# Designing a nanobody against a Micromonospora acetyltransferase

The target is a predicted GNAT superfamily acetyltransferase from Micromonospora: MSSEEQALVAEELIDSVERGRFELYRDGELVGWLYYTHLKPNRYALRHTEVESSHQHQGVAGAMVRRVFDEIRAREGTITAICPFVVEFLSRTTTYADLIDARHPGYSDRAAAESAQAKTGG

The starting nanobody, numbered sequentially along its chain, is: QVQLQESGGGLVQAGGSLRLSCAASGSDFIISWMGWYRQAPGKQRELVAHSNNYGTTEYADSVKGRFTISRDNAKNTVYLQMNSLKPEDTAVYYCNADAMDLNFRFYDYWGQGTQVTVSS

A model of the two together, with the target as the first chain:
């Protein structure tokens, strides 16, 4: 019952290594992006999530985060939760808890993540 | 800079209990791991228990079932409940925190230590 809705929209996640971000495309259009850095090989600090202004409130950020998590899992990597959206996403489900880097999990509270982001001018 | 304030040590008879606490203060850091190491005279410092901010814990085998670590992230405070204390638990207990700054640089902080003495 399954993939018919997905066939109506071509959705692709691209890892833009040069920009340090994952990019989500829908029907060839860039709709969102998630900046990262590596704390160590295969350890992804997920820093900042953006959604194209004309695509806000359409579930883009959540869809992108799921694809990013699936990709990092496929790479056998871990995440460090810096971005407030990622912190909030992880607080609402246990599906991706295994990806959280045990040594450097990042923020566990969205308000703390938001406060830190404001201090870095972001 | 992170500063660690320890409390709760003292003298107790074997079989007794103590509760240690350690509060971290400072700004612009994430404390990933907090916990306790101990050092008895003439021995190397050893892990007792530590906890990360997502609730993962690790204990030394010698204290499992007797000691419980807990953590209050809102207060950046960790607690060590020590039950069924034995003379061999006598040591200086050091709070330790592993922290990351806003630029993803990592720092290891130590408290000044608190003496725990368990008399037989």

All structures and binding changes here come from computer prediction, not measurement.

1. Is the mutant with M to Y at position 100 and L to S at 102 worth pursuing? No, predicted binding is far worse. In the binder's CDR3, M100 grazes the target's L39 and I82, while L102 rests against its T120. The mutant has no reliable pose, so either added bulk or lost hydrophobic contact could be responsible.

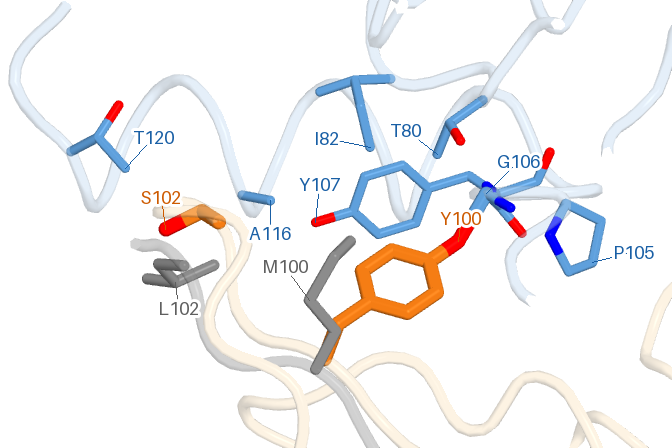
Y100 and S102 near the target's I82, Y107 and T120, with old side chains gray, new ones orange and target residues blue. In every panel, a dashed line is a polar contact in that particular model; some don't hold up in repeat predictions, and the text doesn't count them.

2. What verdict describes the predicted effect of D to Q at position 28 with N to E at 52? Decline, and a steep one. D28 in CDR1 forms a salt bridge with the target's K119, and N52 in CDR2 hydrogen-bonds to the target's A102 backbone. No convincing pose remains. Glutamate lacks asparagine's side-chain donor, which may matter.

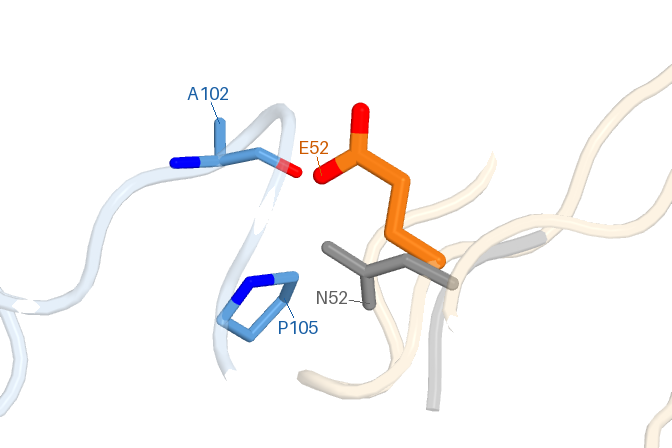
E52 by the target's A102 and P105, overlaid on the earlier design's pose.

3. Would I to Q at position 30 with F to W at 106 bind better or worse than the incumbent? Better, by prediction, and both swaps stay. Q30 keeps isoleucine's contact with the target's Y107 but not G106, and W106 lies against the target's L39 and H104, as phenylalanine does. The binder's N53 gains a hydrogen bond to the target's S108 and its M100 reaches the target's G106, so the benefit may be indirect.

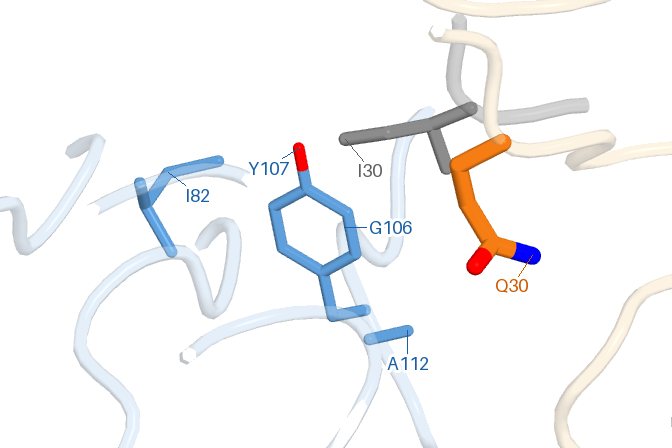
Q30 with the target's I82, G106, Y107 and A112.

4. Would N to H at position 53 with M to H at 100 change binding? Yes, it is predicted to be far weaker. N53 hydrogen-bonds to the target's G106 backbone and S108, while M100 nestles against the target's I82, G106 and Y107. With histidines the pose becomes uncertain, perhaps because stiff rings fit these spots poorly.

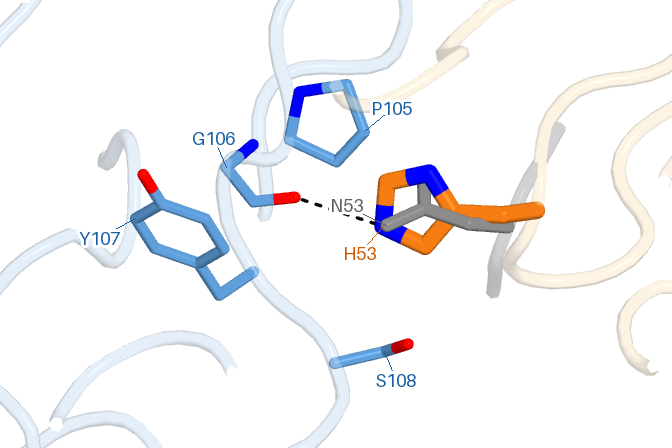
H53 beside target residues P105 to S108.

5. Does D to E at position 98 with F to L at 104 loosen the binder's hold? No, the modelled hold becomes firmer, and this mutant takes over as incumbent. Both acids pair with the target's R103, and both hydrophobic side chains touch its R47 and I82. These unchanged contacts don't explain the gain.

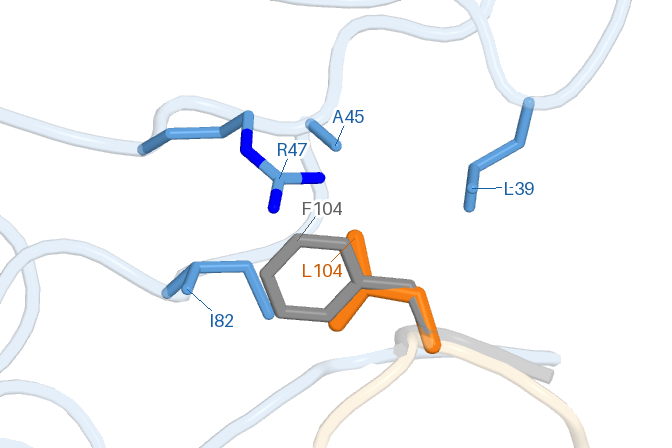
L104 among the target's L39, A45, R47 and I82.

6. Is S to N at position 32 with W to G at 33 worth pursuing? Yes, predicted binding improves, and both swaps carry forward. Where serine only brushes the target, N32 lies against its P105 and G106 and hydrogen-bonds to the G106 backbone. G33 gives up tryptophan's bonds to the target's A102 and R103 backbone, but the binder's H50 now meets R103 and its N53 meets P105. Removing the large ring may let neighbors settle closer.

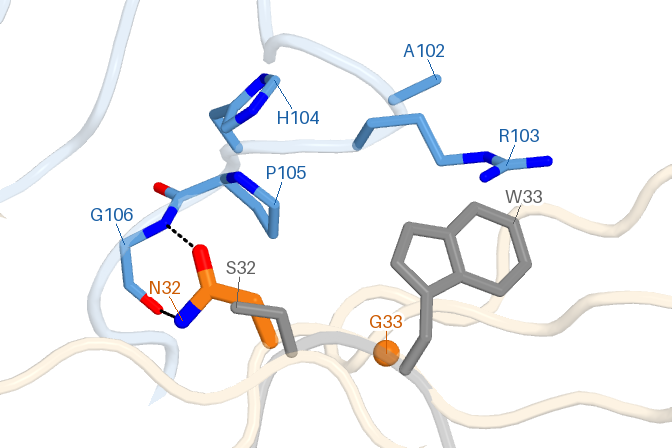
N32 and G33 along target residues A102 to G106.

7. What is expected from N to G at position 53 with Y to V at 54? Decline, by a wide margin. G53 loses asparagine's hold on the target's P105, G106 and S108. Y54 spans the target's L90, I100, P105, Y107 and S108, whereas valine reaches only P105. Together, the smaller residues seem to strip away much of CDR2's grip.

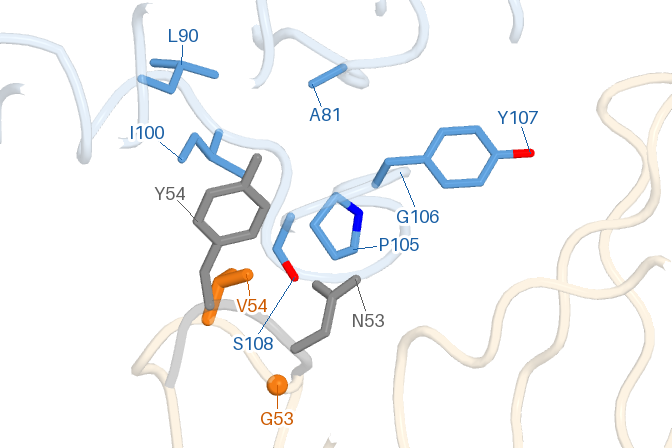
G53 and V54 with the target's L90, I100 and P105 to S108.

8. Does N to L at position 32 with L to R at 104 bind better or worse than the incumbent? Far worse in the model, with no dependable pose. Leucine cannot make N32's side-chain hydrogen bonds. Arginine brings charge to a hydrophobic contact with the target's I82, where the nearby R47 might repel it.

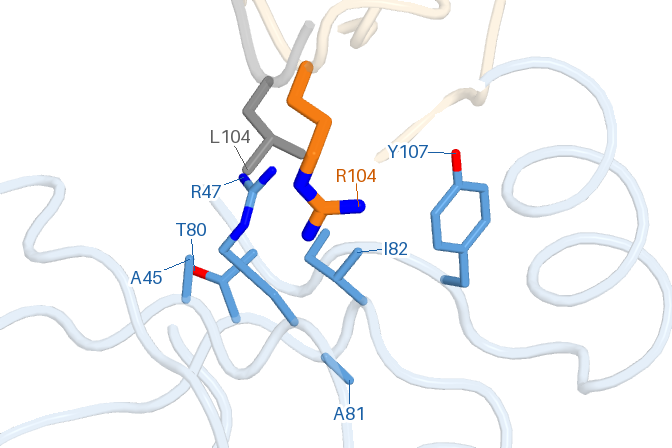
R104 near the target's R47 and I82, overlaid on the earlier design's pose.

9. Would N to L at position 32 with Y to F at 54 bind any differently? Yes, far more weakly by prediction. L32 still touches the target's P105 and G106, and F54 keeps most of tyrosine's contacts apart from the target's L90. However, their hydrogen bonds to the target's G106 and Y107 backbone disappear, suggesting that shape alone is insufficient here.

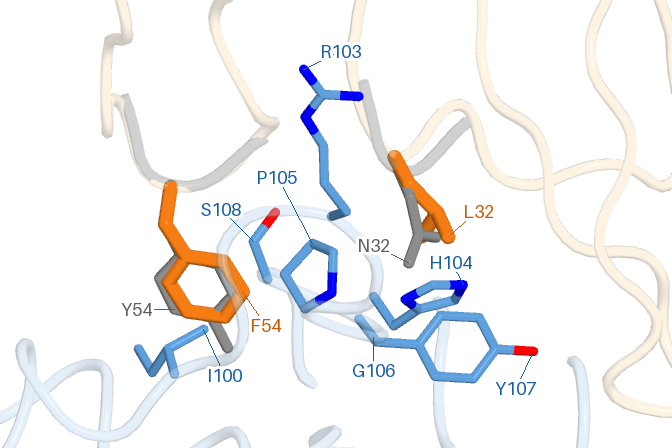
L32 and F54 around the target's I100 and R103 to S108.

10. Does D to S at position 28 with L to M at 104 reduce the hold? No, the computed hold is about the same, and the incumbent stays. S28 loses the salt bridge and only skims the target's K119, while M104 keeps the target's I82 and adds R47. Either the bridge matters little or methionine compensates.

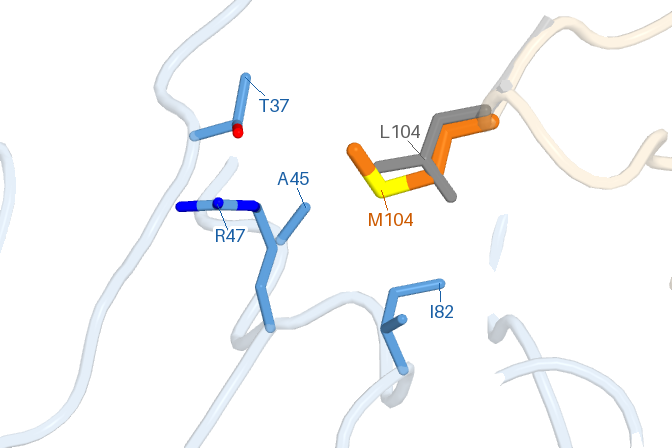
M104 among the target's T37, A45, R47 and I82.

11. Is D to Y at position 28 with M to L at 100 worth pursuing? No, predicted binding is worse. Y28 finds no lasting partner in place of the target's K119. L100 retains the target's G106 and Y107 but misses I82, possibly because branched leucine has less reach than methionine.

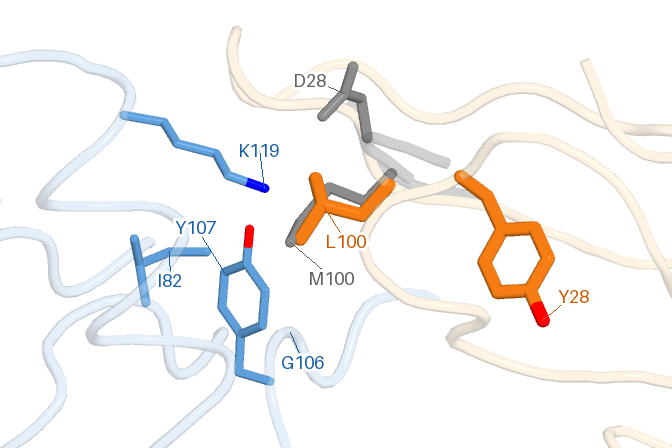
Y28 and L100 with the target's I82, G106, Y107 and K119.

12. Which word sums up the prediction for N to D at position 32 with Y to L at 54? Decline, a large one. D32 touches the target's P105 but loses the G106 backbone bond, plausibly because aspartate cannot donate it. L54 loses the target's L90 and Y107, and the binder's N53 slips off the target's P105 and S108.

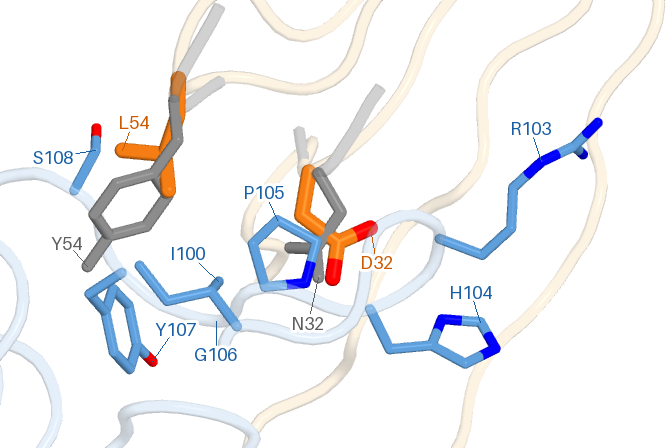
D32 and L54 around the target's I100 and R103 to S108.

13. Would N to V at position 52 with L to F at 104 bind better or worse than the incumbent? Far worse, the model says, and it settles on no pose. Valine cannot replace N52's side-chain bond to the target's A102 backbone. Earlier designs accommodate F104 against the target's I82, making V52 the likelier cause.

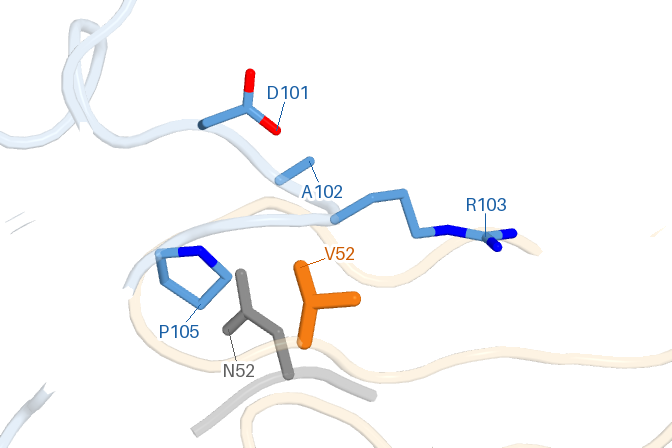
V52 near the target's A102 and P105, overlaid on the earlier design's pose.

14. Would D to E at position 28 with N to Y at 32 alter binding? Yes, it is expected to be much weaker. E28 keeps its charge yet loses the target's K119. Y32 covers the target's P105 to Y107 but lacks the G106 backbone bond, as leucine and aspartate do at this position. Extra surface apparently cannot offset these losses.

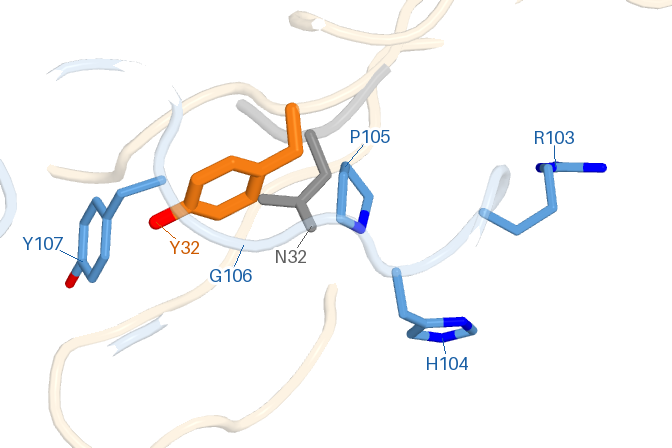
Y32 against target residues R103 to Y107.

15. Does N to P at position 53 with T to I at 56 weaken the hold? Yes, the predicted hold is reduced. P53 still touches the target's S108 but loses P105 and the hydrogen bonds to G106 and S108, consistent with proline having no donor. I56, like threonine, sits at the fringe, only grazing the target's I100 and A102.

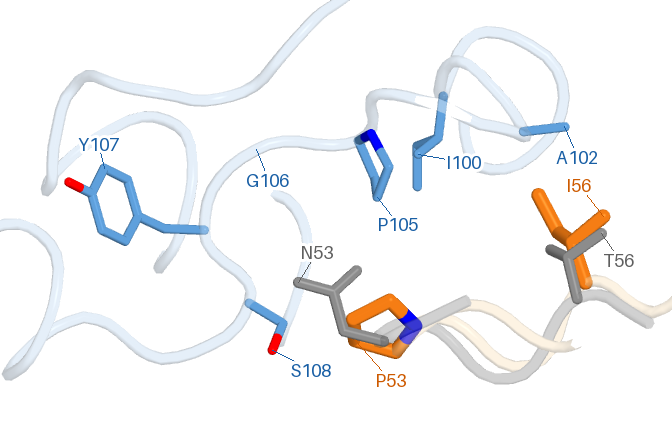
P53 and I56 with the target's I100, A102 and P105 to S108.

16. Is E to D at position 98 with M to N at 100 worth pursuing? No, computed binding is far worse. D98 loses the salt bridge to the target's R103, and polar N100 merely brushes the target's Y107, abandoning I82 and G106. Aspartate makes that bridge in the starting design, so its shorter reach alone is an unlikely explanation.

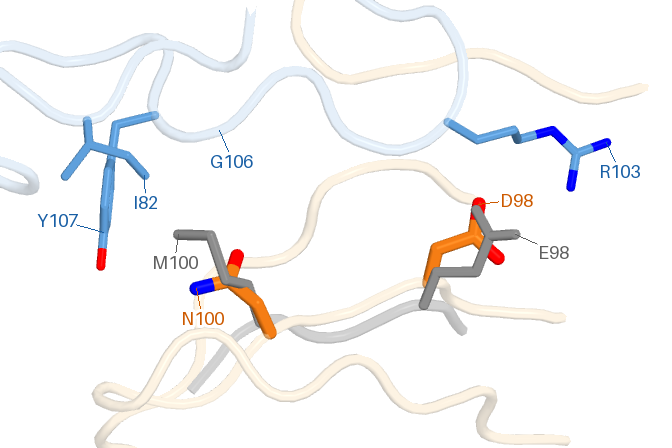
D98 and N100 with the target's I82, R103, G106 and Y107.

The best design is mutant 6, which combines Q30, N32, G33, E98, L104 and W106. It has a confidently modelled interface and is predicted to bind far better than the start.

Its sequence is: QVQLQESGGGLVQAGGSLRLSCAASGSDFQINGMGWYRQAPGKQRELVAHSNNYGTTEYADSVKGRFTISRDNAKNTVYLQMNSLKPEDTAVYYCNAEAMDLNLRWYDYWGQGTQVTVSS

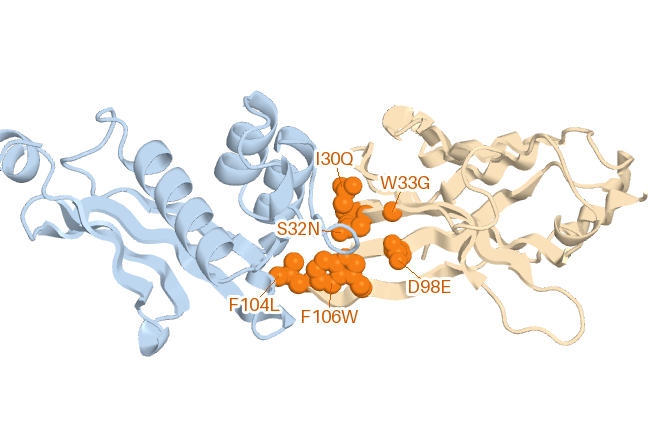
The final complex, with the target pale blue, the binder pale orange and side chains changed from the start as orange spheres.

What does this target want? The predictions favor a binder that grips its loop from I100 to S108, with asparagines at binder positions 32, 52 and 53 bonding to the loop's backbone and a tyrosine at 54 both covering and bonding to it. Acidic E58 and E98 on the binder pair with the target's R103.

In CDR3, the predictions favor methionine at 100 and leucine or methionine at 104 against the target's I82, leucine at 102 against its helix around T120, and an aromatic at 106 against its L39 and H104. The binder's W33 is dispensable alongside N32, and its D28 may be too.

Because swaps come in pairs, individual effects remain inferences. Still, the predictions argue against replacing those asparagines or Y54, putting rings or polar residues at binder position 100, or placing arginine at 104.